How does a binder grip a helical surface made largely of alanine? Methyl groups offer little to wrap around, and the charged side chains nearby cost energy to strip of water. That is the problem at this site on a DUF1330 domain-containing protein from unclassified Paracoccaceae. Every structure and every effect on binding described here comes from calculation rather than experiment.

The target sequence is: MSKVVCIVTYKEITDQAKLAAYAAMAPATVEKYGGQFLARGYPVALRESGQQERTVVGIWESIDVALQWYESPEYKECLEVLGDGALHDIKFLDHI

We start from this 83-residue minibinder: DEEDEEEDEAILELLKEFADKILETADKIKPKVSPETYKKIIKFIVDLYEFLVQEYKFDENGLKEALETLSSIMDSMVAKILQ

Predicted complex (target, then binder):
């Protein structure tokens, strides 16, 4: 089973405090469920239609493990804290 | 294993408490400062938090003490703003 890469961008930030509270809790849930961060932060360079959006890239042993994290009680609590504070785009791709 | 699970739960609870502290602090200062100042304060707290987590990622007790210190600084800042 191939590893998967999870790419998250944070769009339409409407409540900086909710996003901050989410960001305080969420990384530990990734690590608890076996995810590893490859990159985390704001772009250091932009090209074409690139946006200055906080972006997180993680890697997981498989899509099943990644979705176990996403659907975990711990991560669902993080999503409740985030609420409507930001719209984020989450994608999982097969790692080559 | 069971020891790792107990430490994971302790760290998650610590981070949840800090997340609640961020929300509490934000609620208290938002009506008292300009929107620009509010964003700067929240960004400063998050930047310092991320730095501390990275510096103490292998030192749970050190992280706990650092976050308690940051929380105390946040309380002092709130008290100053509300004067």
């Amino acid at each position: 089973m191939s590893k998967v890469v999870c790419i998250v961008t944070y769009k339409e930030i409407t409540d900086q405090a909710k996003l901050a509270a989410y960001a305080a809790m969420a990384p530990a849930t990734v690590e608890k469920y076996g995810g590893q961060f490859l990159a985390r932060g704001y772009p250091v360079a932009l090209r074409e239609s690139g946006q200055q959006e906080r972006t997180v890239v993680g890697i997981w042993e498989s899509i099943d493990v990644a979705l176990q994290w996403y659907e975990s009680p711990e991560y669902k609590e993080c999503l409740e804290v985030l609420g409507d504070g930001a719209l984020h785009d989450i994608k999982f791709l097969d790692h080559i | 294993d069971e020891e790792d699970e107990e430490e994971d739960e302790a760290i998650l609870e610590l981070l949840k408490e800090f997340a609640d502290k961020i929300l509490e602090t934000a609620d208290k200062i938002k009506p008292k400062v300009s929107p620009e100042t509010y964003k700067k304060i929240i960004k400063f707290i998050v930047d310092l938090y991320e730095f501390l987590v990275q510096e103490y990622k292998f030192d749970e007790n050190g992280l706990k003490e650092a976050l308690e210190t940051l929380s105390s600084i946040m309380d002092s800042m709130v008290a100053k703003i509300l004067q």

The binder's first helix lies along target residues A17 to A28 and reaches target E77, while its second meets target Q16, A20, A24 and R54. Swaps always refer to the binder. Each variant is built on, and compared with, the best design so far, which I call the working design.

We begin with E50L, in helix 2, which is computed to be strongly unfavorable. The glutamate forms a salt bridge with target R54; with leucine, the complex has no reliable predicted arrangement. Losing that charge pair is the likely cause, and we keep the glutamate.

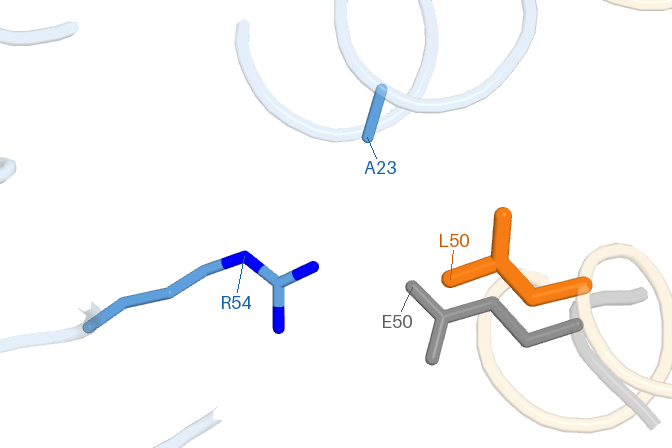
E50L beside target A23 and R54, with the old side chain gray, the new one orange and target residues blue. Each close-up shows one of several predicted models, with close polar atoms joined by dashes; a bond that most other predictions lack is treated as absent in the text.

Next comes L15N, in helix 1, and it is computed to be strongly favorable. Leucine and asparagine both only graze target A24, M25 and A28, so the local contacts do not explain the gain. Elsewhere, binder L12 picks up target T29 and binder Q54 hydrogen-bonds to target R40, suggesting that the helices settle differently. N15 enters the working design.

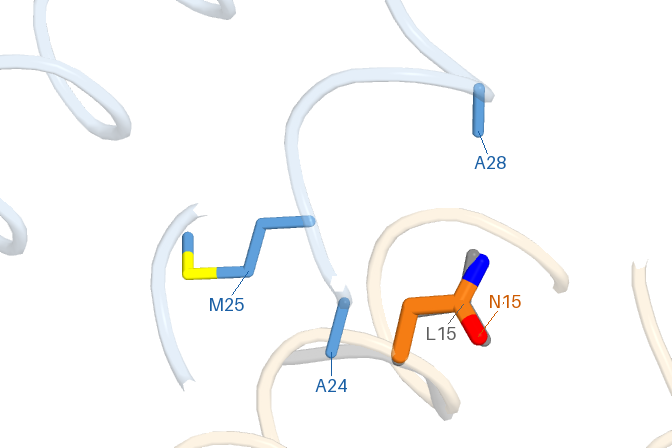
L15N with target A24, M25 and A28.

Together, N15L, I22T and L23V are computed to be highly unfavorable. No dependable binding geometry emerges. The variant undoes the asparagine and shrinks two helix 1 side chains, I22 against target A20 and L23 against target A17, K18 and A21. Either change could be responsible.

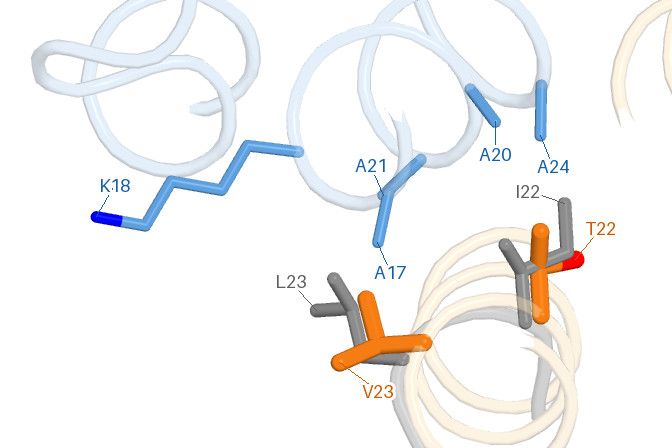
L23V and I22T with target A17, K18, A20, A21 and A24.

The combination of I22M, E50P and Q54D is also computed to be very unfavorable. Methionine adds target A21 to the contact with A20, but P50 and D54 let go of the target arginines, and binder K39 leaves target Q16. Proline may also distort helix 2, since it lacks a backbone hydrogen-bond donor.

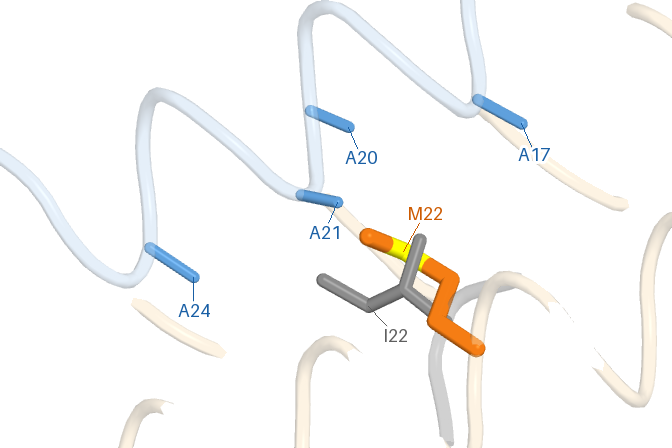
I22M with target A17, A20, A21 and A24.

With N15D, A19L and E50K, the computed effect is sharply unfavorable. The binder cannot be placed with confidence, so we reason from the old contacts. Binder A19 sits against target A21 and M25, where leucine may not fit, and K50 would bring positive charge toward target R54.

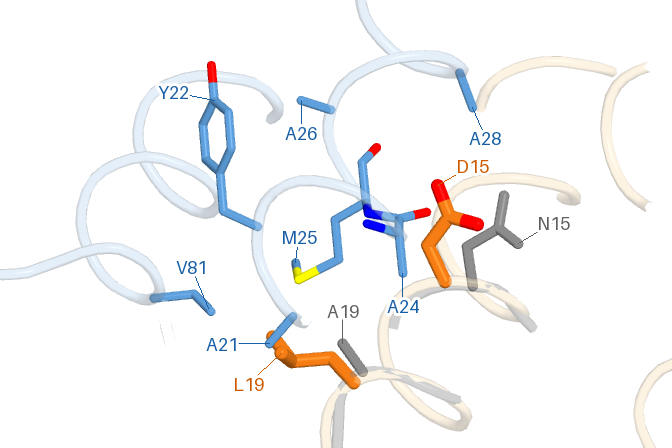
A19L and N15D laid onto the earlier design's pose, with target A21, A24, M25 and A28.

Now take K39D, I42L and Q54E, all in helix 2, which are computed to be favorable. Position 39 still rests against target Q16, and L42 reaches A17 as well as Q16. E54 replaces a hydrogen bond to target R40 with a salt bridge, a natural match for arginine. Binder K43 and V46 also gain target Q16 and A23, respectively. We cannot divide the credit, and all three swaps go forward.

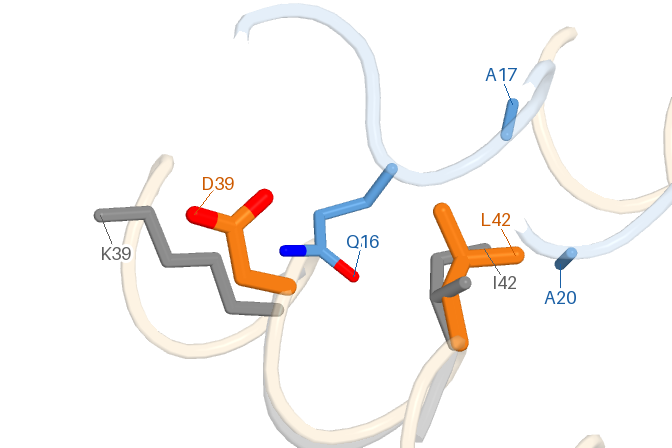
I42L and K39D with target Q16, A17 and A20.

The variant carrying L12A, A26L and Y38F is computed to be strongly unfavorable. Its placement on the target is uncertain. Alanine removes most of the side chain that covers target A28 and T29, while the other swaps alter residues that only skim target A17. Lost packing is a plausible explanation, though untested on its own.

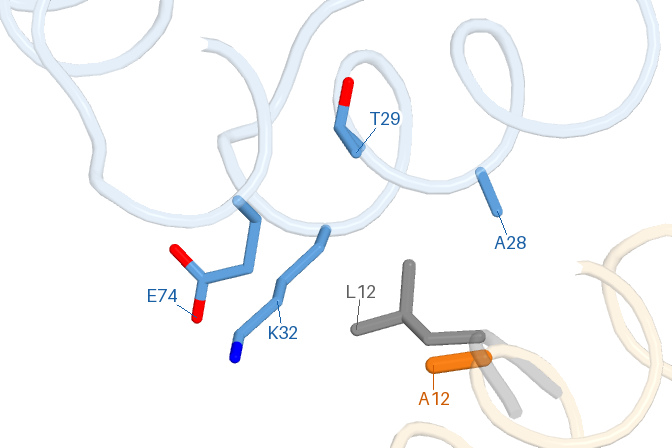
L12A laid onto the earlier design's pose, with target A28, T29, K32 and E74.

L63K, in helix 3, is computed to be unfavorable. The leucine has no consistent contact with the target, and the lysine just brushes target E31. These contacts leave the loss unexplained; perhaps leucine supports the binder's own fold.

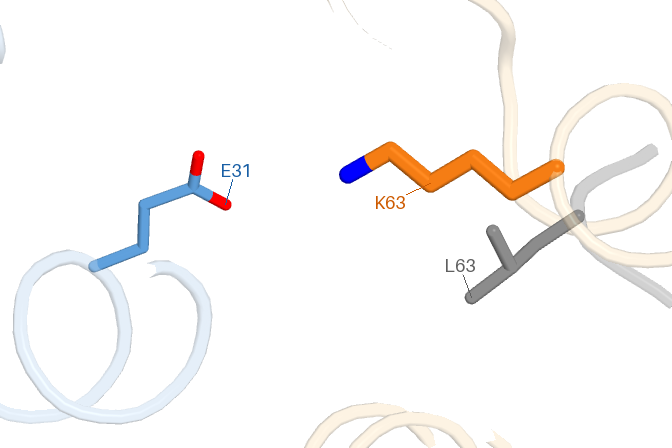
L63K with target E31.

We return to E50L, now in the current working design, and its computed effect is very unfavorable. Leucine gives up the salt bridge for glancing contacts with target A23, P27, R40 and R54. Binder K43 and V46 lose their new contacts too, so the glutamate probably helps seat helix 2.

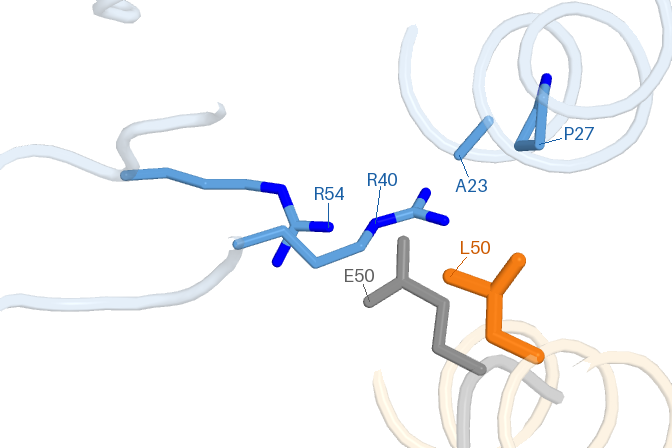
E50L with target A23, P27, R40 and R54.

L12N, N15L and E54R together are computed to be heavily unfavorable. N12 trades firm packing on target A28 and T29 for faint contact with A28 and K32, while L15 remains marginal. The binder's new arginine sits near target R40, replacing attraction with likely repulsion. Again, binder K43 loses target Q16 and V46 loses A23.

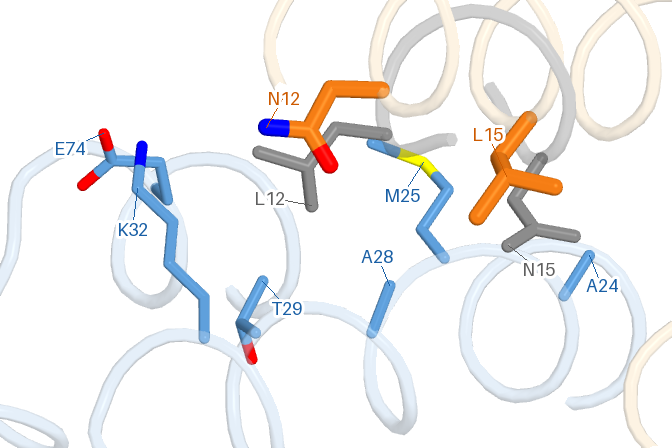
L12N and N15L with target A24, M25, A28, T29, K32 and E74.

Three phenylalanines, D8F, L12F and Y49F, are computed to be favorable as a set. In helix 1, D8 hardly reaches target K32, whereas F8 lies against A28, K32 and E74. Position 12 moves from target A28 and T29 to M25, T29, E74 and C78. Broad rings can cover both nonpolar residues and the carbon stems of charged ones, which may explain the gain. In helix 2, F49 stays against target A24 but gives up tyrosine's hydrogen bond to its backbone. Binder E5 gains a salt bridge with target K32, although it also approaches the like-charged E74. All three swaps join the working design.

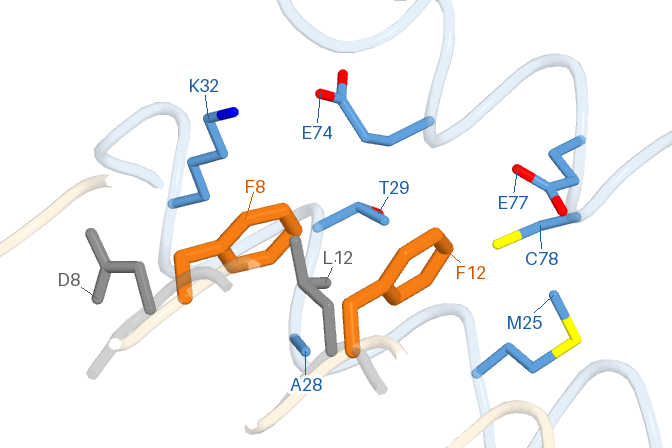
L12F and D8F with target M25, A28, T29, K32, E74 and C78.

What about E50S? It is computed to be unfavorable. Glutamate now lies against target R40 while pairing with R54, and serine holds neither. Binder E54 loses its bridge to target R40 and nears the negative E31, while the K43–Q16 and V46–A23 contacts disappear. Polarity alone seems insufficient here.

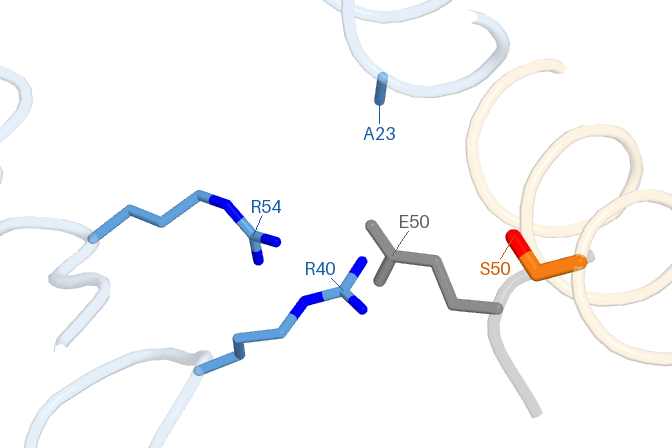
E50S with target A23, R40 and R54.

For L23F, K40N and E50L, the computed result is strongly unfavorable. F23 extends its contacts from target A17 and A21 to K18 and V81, and binder position 40 stays off the interface. L50 retains contact with target R40 but cannot pair with R54. Given its showing as a single swap, E50L is the main suspect.

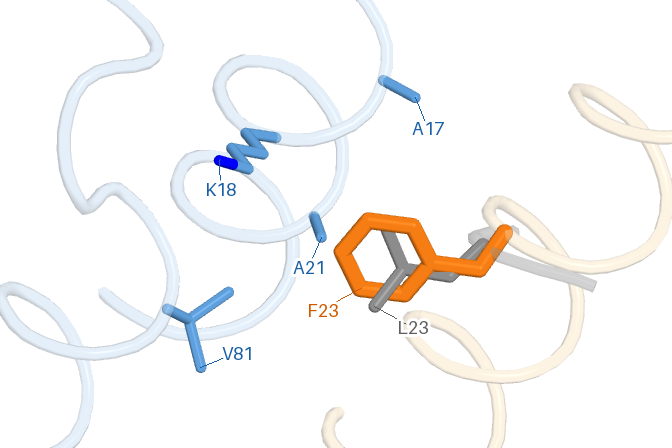
L23F with target A17, K18, A21 and V81.

A19L, L23Q and D39G are likewise computed to be very unfavorable. No trustworthy complex results. Leucine may crowd target A21 and M25, glutamine brings a polar group to target A17 and A21, and glycine removes the side chain that meets target Q16.

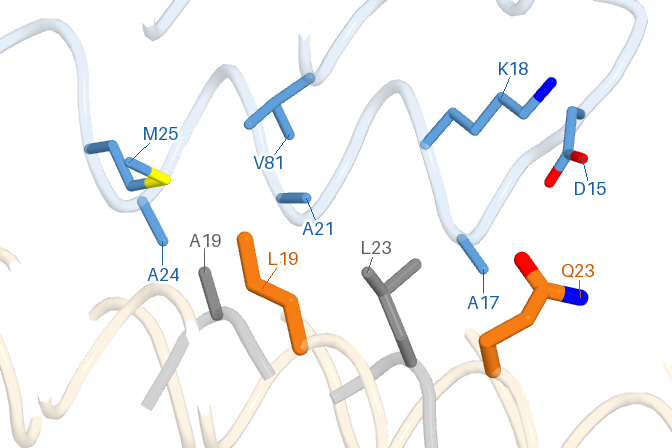
A19L and L23Q with target A17, K18, A21, M25 and V81.

Combining F12L, A19M and Y38A is computed to be strongly unfavorable. L12 gains target A28 and K32 but loses M25 and C78. M19 adds target V81, and A38 loses a faint contact with target A17. Binder F8 shifts from target E74 to E31, binder E9 takes over target K32 from E5, and binder K30 pairs with target D15. Helix 1 appears to shift, and the new contacts apparently fail to compensate.

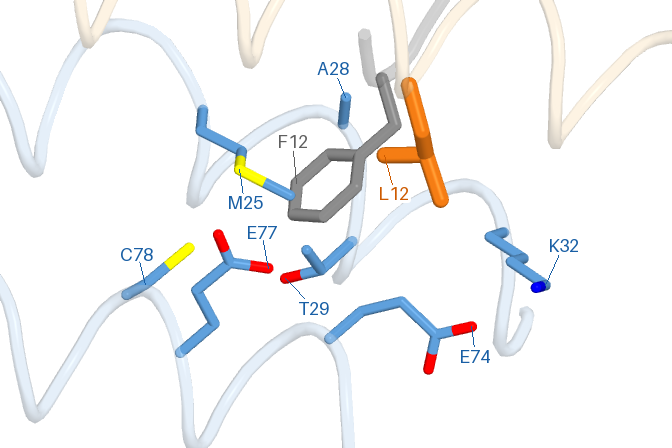
F12L with target M25, A28, T29, K32, E74 and C78.

With F8L, A26H and E50D, the computed change is highly unfavorable. L8 meets target E31 and K32 but gives up A28 and E74. Binder F12 exchanges target C78 for A28, and binder E5 loses its bridge to target K32. H26 settles against target A17, and the shorter D50 keeps the bridge to target R54 without reaching R40. Preserving that charge pair is not enough to carry this combination.

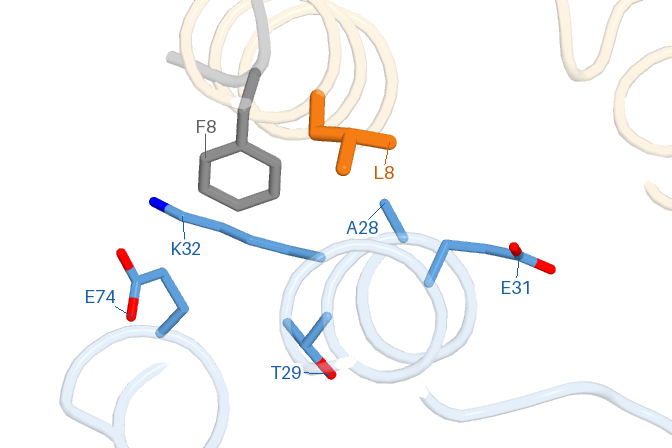
F8L with target A28, T29, E31, K32 and E74.

The best design overall carries D8F, L12F, L15N, K39D, I42L, Y49F and Q54E. Its interface is confidently predicted, and its computed binding is far more favorable than the starting design's.

Its sequence is: DEEDEEEFEAIFELNKEFADKILETADKIKPKVSPETYDKILKFIVDLFEFLVEEYKFDENGLKEALETLSSIMDSMVAKILQ

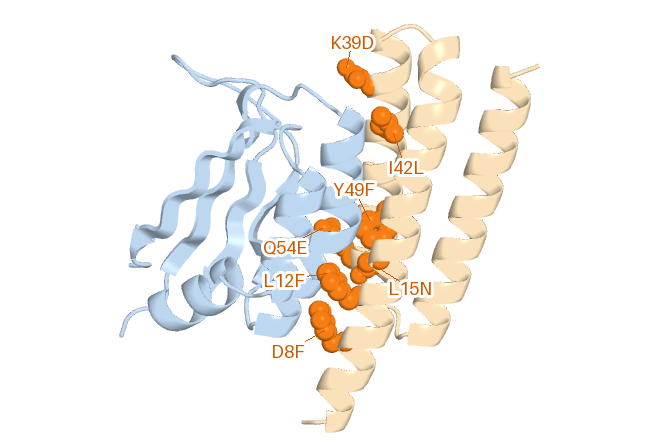
The final complex, target in pale blue and binder in pale orange, with side chains that differ from the start as orange spheres.

So what does this target want? The predictions favor acidic side chains facing its arginines: binder E50 for target R54, the best-supported contact, and binder E54 for target R40. They favor aromatic rings at binder positions 8 and 12, spanning target M25, A28, T29, K32, E74 and C78, though these arrived in a group of swaps. At binder position 15 they prefer asparagine to leucine, for reasons the direct contacts leave open.

Across the target's alanines, the favored design uses a small A19 and nonpolar I22, L23, L42, V46 and F49. Around them, binder E5 and K16 pair with target K32 and E77, and binder D39 and K43 meet target Q16. The predictions argue against leucine or serine at binder position 50 and lysine at 63. More tentatively, because these swaps came in combinations, they argue against bulk at 19, smaller side chains at 8 and 12, and positive charge opposite the arginines.